# Reshaping a minibinder against a Streptomyces HEAT repeat protein

A phenylalanine near the end of the target chain stands out in this binding site, an aromatic ring in a neighborhood rich in arginines and acidic side chains. The target is a HEAT repeat domain-containing protein from Streptomyces, and its partner is a 64-residue minibinder.

Target sequence: MEYQKPELVTAEKAAVIFGSGQPREISETLIAASLNLQDREWVEKWLIHFTSHPDSDVRRAAALALGHLARLHRQVSREAVEAVRRLRDDQSLAGAAADALEDVEIFTREP

Starting binder: SNHKLSPVMIELMIDTLEKLIPDLKKAFEAWVAAGGGGDPKVDRELERAKLAVISAASDILRYL

Folding the sequences together gives this model.
């Protein structure tokens, strides 16, 4: 029948948006990638890059993405953790950063 | 704060939560099969499955 499900993000489509998209598009695409793409390291590269973006909503999306990767993959790189940890210096982002770092502690803790 | 996520993003988060429910059920069934506590690996996997559901739901509630 004619109903179409929302399109799942692909790495190829995400890369185009990350290279030229507006802040809202980048933020939504980063969140979708963190939830749907299998290649954790590829998503981490982009979230690390976007922790220094001038738009605070993009930086917030990078923090949220870290929490998603920790929950879904049970592993995140030290570089990604440090990038999000630095966001705590921005009062408007400290809550999102703290929540993501808590997810890292919960889901990547050794058995 | 006014950082609510779009309906498309909330729908993606809901879809992710839906996938976590079967995982929790499998972890619970394994926990029962192992005797309902006392096996550290099984106990930990159940705890993580529970927390994943809670975290996903909390994200939805925080940003909806």
């Amino acid at each position: 029948m004619e109903y179409q499900k929302p399109e799942l993000v692909t790495a190829e489509k995400a890369a185009v948006i990350f290279g030229s998209g507006q802040p809202r598009e980048i933020s939504e695409t980063l969140i979708a990638a963190s939830l749907n793409l299998q290649d954790r390291e590829w998503v981490e590269k982009w979230l690390i890059h976007f922790t220094s973006h001038p738009d605070s909503d993009v930086r917030r999306a990078a923090a949220l993405a870290l929490g998603h990767l920790a929950r879904l993959h049970r592993q995140v790189s030290r570089e990604a953790v440090e990038a999000v940890r630095r966001l705590r210096d921005d009062q408007s982002l400290a809550g999102a950063a703290a929540d993501a770092l808590e997810d890292v502690e919960i889901f990547t803790r050794e058995p | 704060s006014n950082h609510k996520l779009s309906p498309v993003m909330i729908e993606l988060m809901i879809d992710t939560l839906e996938k976590l429910i079967p995982d929790l059920k499998k972890a619970f069934e394994a926990w029962v099969a192992a005797g309902g506590g006392g096996d550290p690996k099984v106990d930990r996997e159940l705890e993580r499955a529970k927390l994943a559901v809670i975290s996903a739901a909390s994200d939805i509630l925080r940003y909806l």

All structures and outcomes here are computed predictions, and none has been checked by experiment.

At the start, binder helix 1 lies against target Glu28, Ile31, Ala32 and Leu35. Helix 2 covers the phenylalanine, Phe107, and reaches target Arg71, Arg74, Asp99 and Asp103. Each design mutates the parent, meaning the best binder so far, and is compared with it.

## 1. R48Y/L51N

In binder helix 2, Arg48 hydrogen-bonds to the backbone of target Arg109 and rests against the similarly charged Arg74. Binder Leu51 touches target Ile106 and Phe107. Computed binding goes up sharply, and this design becomes the parent.

Tyr48 lies against target Arg74 and Phe107, and Asn51 keeps the leucine's partners, although binder Asp59 loses its salt bridge to target Arg71. Replacing charge repulsion with aromatic packing plausibly helps, but neither mutation can be credited alone.

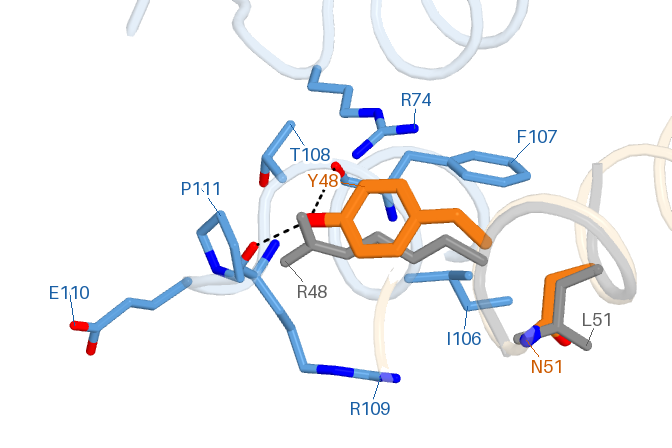
R48Y/L51N beside target Arg74, Ile106, Phe107 and Arg109, with old side chains in gray, new ones in orange and target residues in blue. Only one of the repeated predictions is pictured each time, with dashes for its possible hydrogen bonds; the text counts only contacts that most of the models share.

## 2. E47D/N51V

Binder Glu47, in helix 2, has no lasting contact with the target, while Asn51 touches target Ile106 and Phe107. The design is a poorer predicted binder, so the parent stays.

Val51 keeps the same partners and binder Val8 reaches target Pro6, but binder Ser55 no longer rests on Phe107. Aspartate and valine both form helices rather poorly, so either could be responsible.

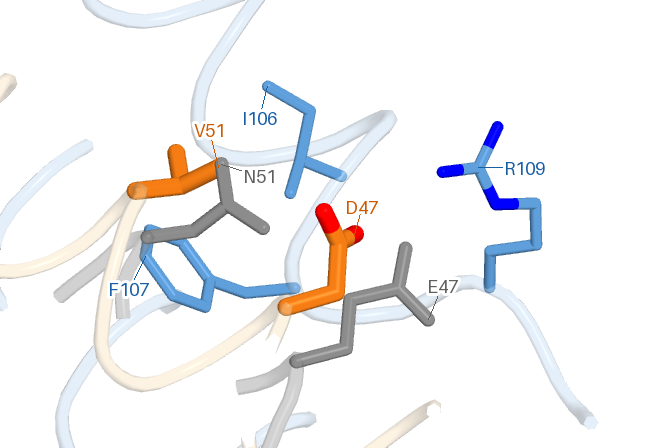
E47D/N51V with target Ile106, Phe107 and Arg109.

## 3. D15V/A56D

Binder Asp15, in helix 1, makes no regular target contact, and Ala56, in helix 2, only grazes target Arg71. The pair is computed to be strongly unfavorable and is dropped.

The binder cannot be placed reliably, leaving no new contacts to interpret. A charge may fit badly in the alanine's space, or Asp15 may matter indirectly.

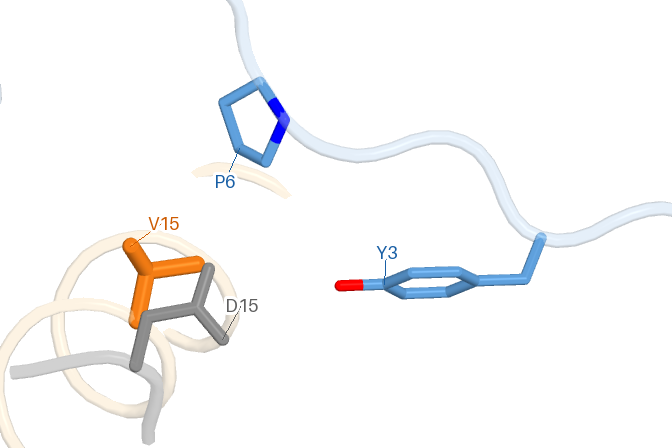
D15V with target Tyr3 and Pro6.

## 4. M9H

Met9, early in binder helix 1, lies against target Glu28 and Ile31. Computed binding is essentially unchanged, and methionine stays.

His9 preserves those contacts, touches target Ser27 and hydrogen-bonds to its backbone. Nearby binder residues also reach target Tyr3, Glu28 and Leu64. Extra contacts thus need not mean tighter predicted binding.

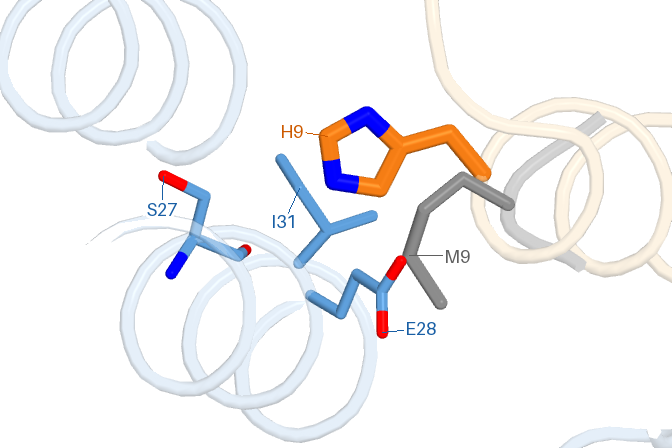
M9H with target Ser27, Glu28 and Ile31.

## 5. D15M/Y48Q

Binder Asp15 has no consistent partner, whereas Tyr48 rests on target Arg74 and Phe107. Computed binding goes down steeply, and the parent is retained.

No trustworthy arrangement of the complex emerges. Losing the aromatic ring is a plausible cause, but design 3 also replaces Asp15 and fares similarly, so that position remains a suspect.

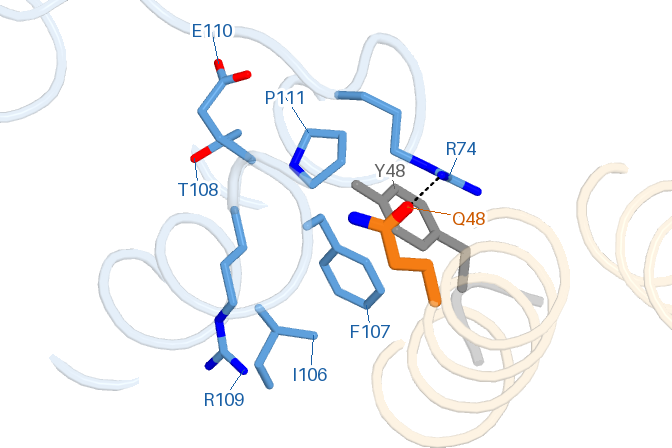
Y48Q with target Arg74, Phe107 and Arg109.

## 6. R44A/N51K

Arg44, in binder helix 2, hydrogen-bonds to the backbone of target Ile106 and lies against the positive Arg109. Binder Asn51 touches target Ile106 and Phe107. This design is predicted to bind more weakly and is set aside.

Ala44 touches only target Pro111. Lys51 retains the asparagine's contacts but brings its own positive charge near Arg109. The lost hydrogen bond or the relocated repulsion may outweigh new helix 1 contacts with target Pro6.

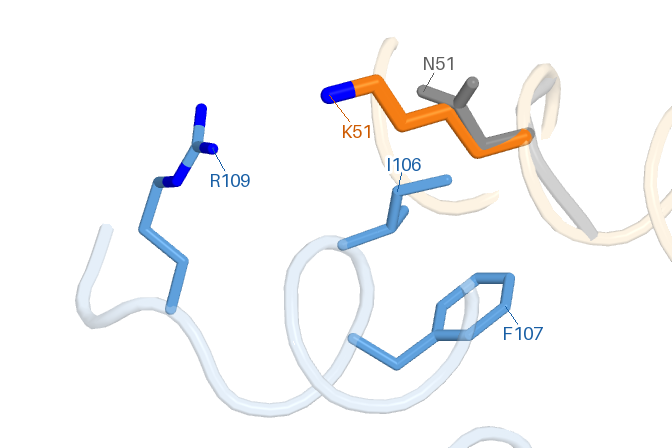
N51K with target Ile106, Phe107 and Arg109.

## 7. D59R

Asp59, late in binder helix 2, only brushes target Leu64, His68 and Arg71. The mutation is computed to be favorable and is carried forward.

Arg59 forms salt bridges with target Glu102 and Asp103, lies along Asp99 and hydrogen-bonds to its backbone. Some helix 1 contacts shift too, but the likeliest explanation is that a long, positive side chain complements this acidic patch.

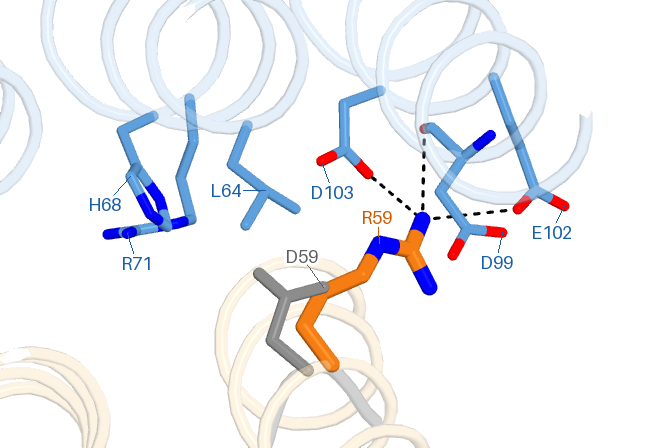
D59R with target His68, Arg71, Asp99, Glu102 and Asp103.

## 8. T16N/R59D

Thr16, in binder helix 1, touches target Leu35, and binder Arg59 engages the acidic patch. Computed binding goes down, so neither mutation is kept.

Asn16 still touches Leu35. Asp59 hydrogen-bonds to target His68 and pairs with Arg71, but sits near the negative Asp103. Undoing design 7 could account for the decline, leaving the effect of Asn16 unknown.

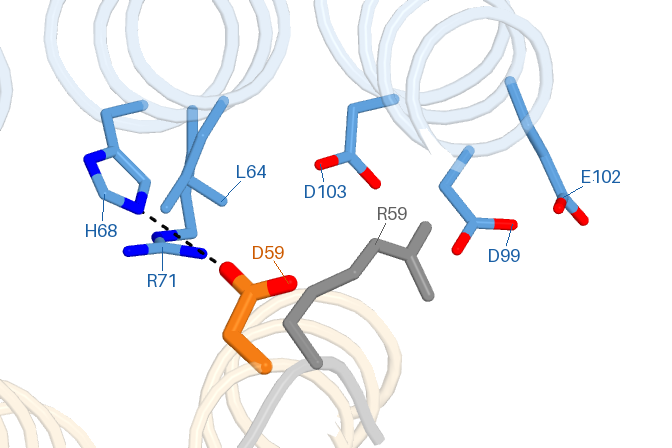
R59D with target His68, Arg71, Asp99, Glu102 and Asp103.

## 9. L12I

Leu12, in binder helix 1, nestles against target Pro6, Ile31 and Ala32. The design is a much poorer predicted binder, and leucine stays.

Ile12 misses Ala32. Farther along, binder Thr16 loses target Leu35, and binder Leu20 loses target Arg71. Isoleucine branches closer to the backbone than leucine does, which may disturb how the whole helix sits.

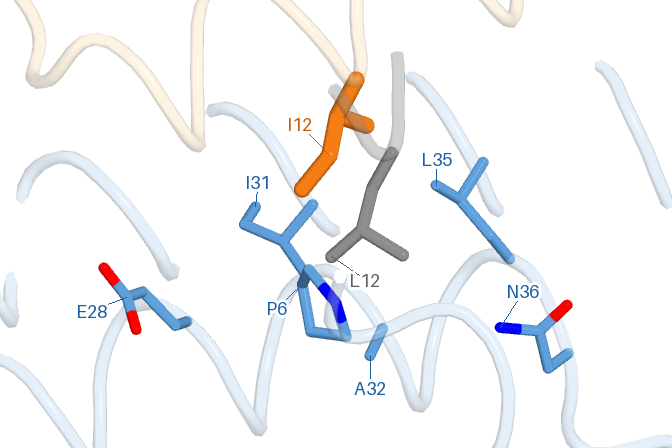
L12I with target Pro6, Ile31, Ala32 and Leu35.

## 10. L12M

The same binder leucine, against target Pro6, Ile31 and Ala32, becomes methionine. Predicted binding holds level, and the parent stands.

Met12 keeps all those partners. Its flexible, unbranched chain can probably fill the space much as leucine does.

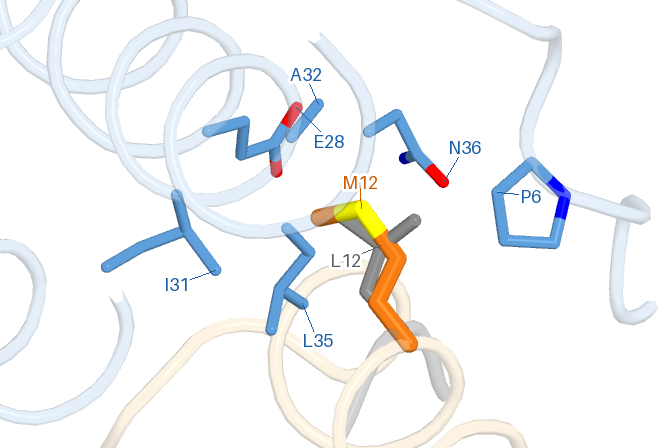
L12M with target Pro6, Ile31 and Ala32.

## 11. R59K

Binder Arg59 pairs with target Glu102 and Asp103 and hydrogen-bonds to the Asp99 backbone. With lysine, the design is predicted to bind more weakly, so arginine remains.

Lys59 retains only the Asp103 salt bridge, and binder Leu20 loses target Arg71. Charge alone seems insufficient: arginine's broad guanidinium group can span acceptors that lysine's compact tip cannot.

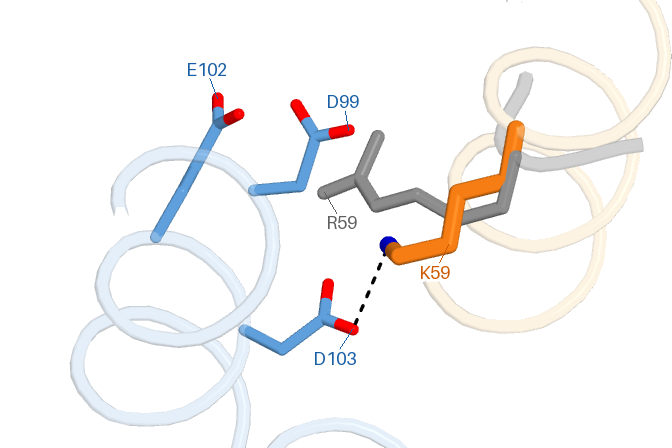
R59K with target Asp99, Glu102 and Asp103.

## 12. E18K

Glu18, in binder helix 1, has no persistent target contact. Computed binding hardly moves, and the mutation is not adopted.

Lys18 finds no partner either, so the reversed charge probably lies too far from the target to matter.

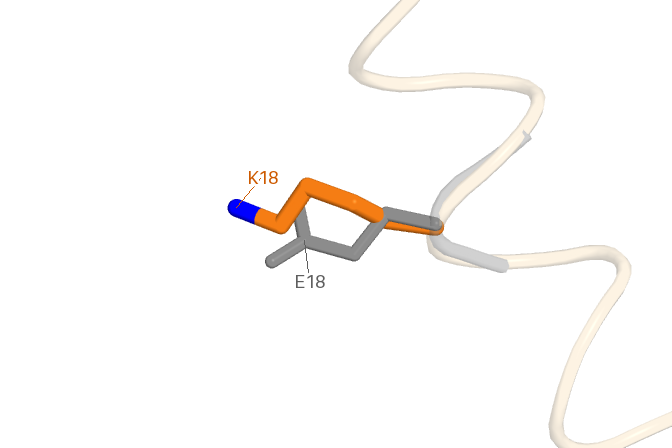
E18K, with no target residue near enough to show.

## 13. H3Q/M9E

His3, in the binder's opening loop, touches and hydrogen-bonds to target Arg60. Binder Met9 contacts target Ser27, Glu28 and Ile31. The pair is computed to be roughly neutral, leaving the parent in place.

Gln3 instead hydrogen-bonds to the backbone of target Ser92, while Glu9 keeps the methionine's partners. Both positions appear tolerant, though opposing effects could cancel.

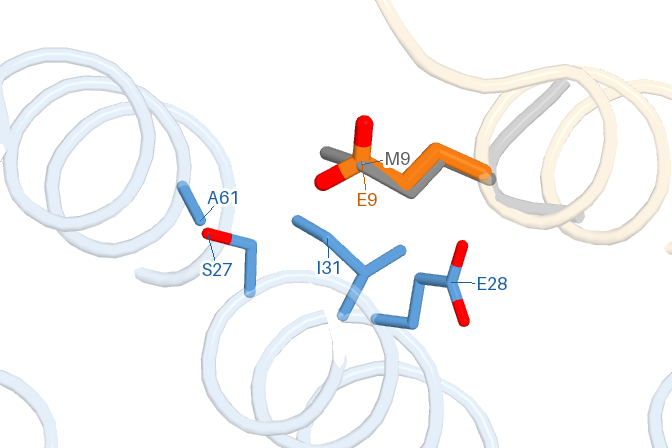
M9E with target Ser27, Glu28, Ile31 and Ala61.

## 14. N51Y

Binder Asn51 sits against target Ile106 and Phe107. Computed binding goes down markedly with tyrosine, which is discarded.

Tyr51 touches the same residues, so the contacts do not explain the loss. Together with the valine and lysine designs, this suggests a selective position, though only tyrosine is tested alone.

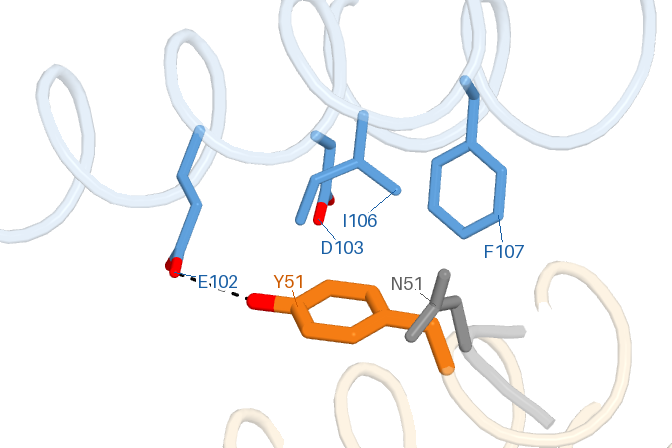
N51Y with target Glu102, Asp103, Ile106 and Phe107.

## 15. A52I

Ala52, in binder helix 2, lies against target Arg71 and Phe107. The mutation is computed to be highly unfavorable, and alanine stays.

Ile52 keeps both partners, but its surroundings rearrange. Binder Leu20, Tyr48 and Asn51 lose target Arg71, Phe107 and Ile106, respectively. Arg71 gains a hydrogen bond with binder Ser55 but ends up near the positive binder Arg59. The added bulk probably wedges a close interface apart.

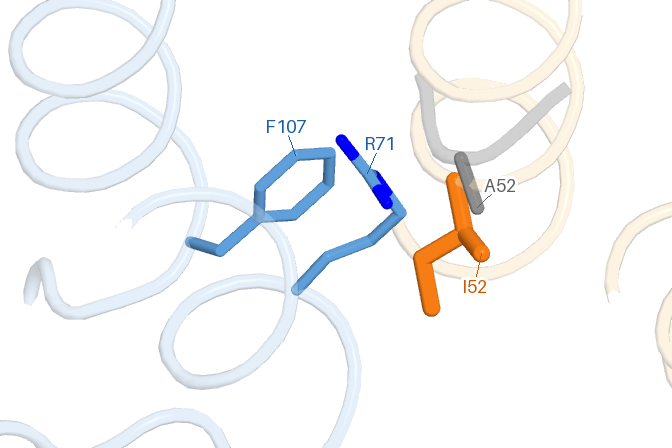
A52I with target Arg71 and Phe107.

## 16. T16E

Thr16, in binder helix 1, rests on target Leu35. The design is predicted to bind more tightly and becomes the parent.

Glu16 keeps that contact and adds a salt bridge to target Arg71, although binder Arg62 loses some packing against target Asp99. Glutamate likely suits this spot because its methylene groups can cover the leucine while its carboxylate reaches the arginine.

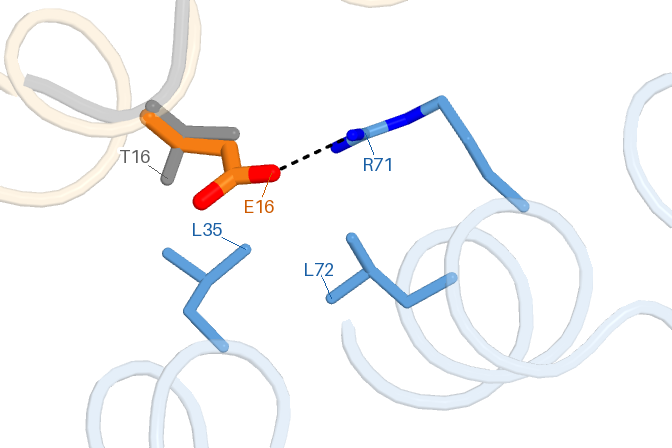
T16E with target Leu35, Arg71 and Leu72.

## 17. L12M

In this parent, binder Leu12 touches target Ile31 and Ala32. Computed binding stays about the same with methionine, so leucine is kept.

Met12 additionally reaches target Pro6 and Glu28. The cost of ordering a more flexible chain may offset that wider reach.

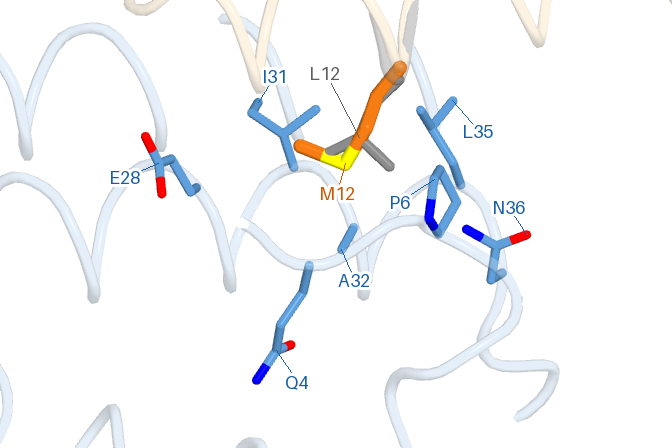
L12M with target Pro6, Glu28, Ile31 and Ala32.

## 18. V8L/L12M

In binder helix 1, Val8 touches target Pro6 and Glu28, and Leu12 touches target Ile31 and Ala32. The design is a comparable predicted binder and does not replace the parent.

Leu8 keeps the valine's partners and Met12 again extends to Pro6 and Glu28, while binder His3 stops resting on target Arg60. These hydrophobic exchanges seem to offer little net gain.

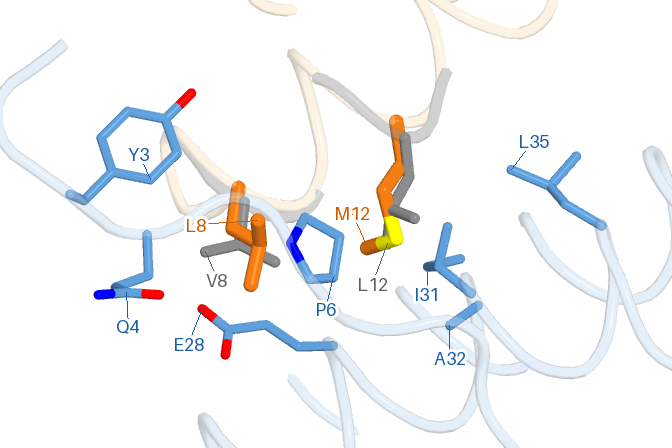
V8L/L12M with target Pro6, Glu28, Ile31 and Ala32.

## 19. V8L/A33S

Binder Val8 contacts target Pro6 and Glu28, while Ala33, at the far end of helix 1, has no stable partner. Predicted binding is little changed, and neither mutation is retained.

Leu8 adds a contact with target Tyr3, and Ser33 remains unengaged. Position 8 appears to have room for a larger side chain without needing one.

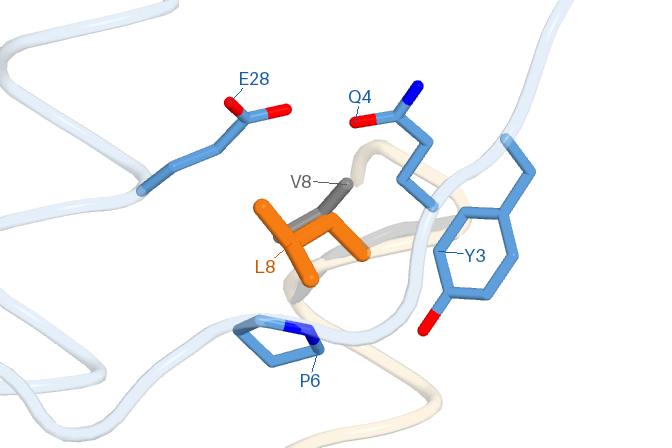
V8L with target Tyr3, Pro6 and Glu28.

## The final design and what the target favors

The best design is number 16, which carries T16E/R48Y/L51N/D59R. It is a far better predicted binder than the start, and its interface is modelled with confidence.

Final binder: SNHKLSPVMIELMIDELEKLIPDLKKAFEAWVAAGGGGDPKVDRELEYAKNAVISAASRILRYL

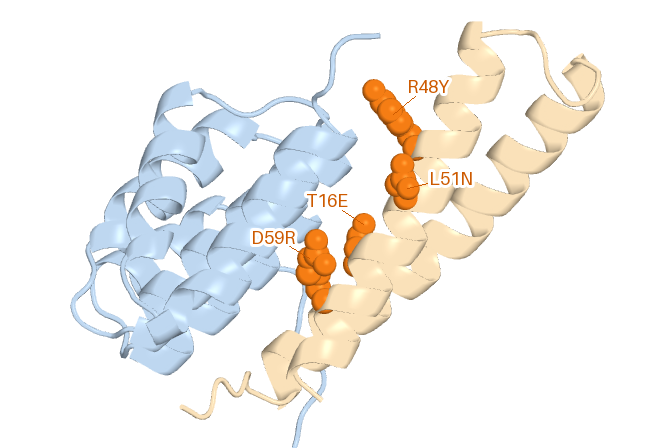
The final complex, with the target in pale blue, the binder in pale orange and the T16E/R48Y/L51N/D59R side chains as orange spheres.

On binder helix 2, the predictions favor aromatic Tyr48 against target Arg74 together with compact Asn51 against target Ile106 and Phe107, a benefit seen only as a pair. They favor a small residue at binder position 52, beside target Arg71 and Phe107. At position 59, arginine suits the target's Asp99, Glu102 and Asp103 better than lysine or aspartate does.

On helix 1, they favor leucine or methionine at position 12, over target Ile31 and Ala32, and glutamate at 16, spanning target Leu35 and Arg71. Binder positions 3, 8, 9, 18 and 33 accept the substitutions tried with little computed effect.

The predictions argue against isoleucine at binder position 12 or 52 and tyrosine at 51. Valine or lysine at 51, glutamine at 48, aspartate at 56 and replacement of Asp15 also warrant caution, as do R44A and E47D, although each appears only alongside another mutation.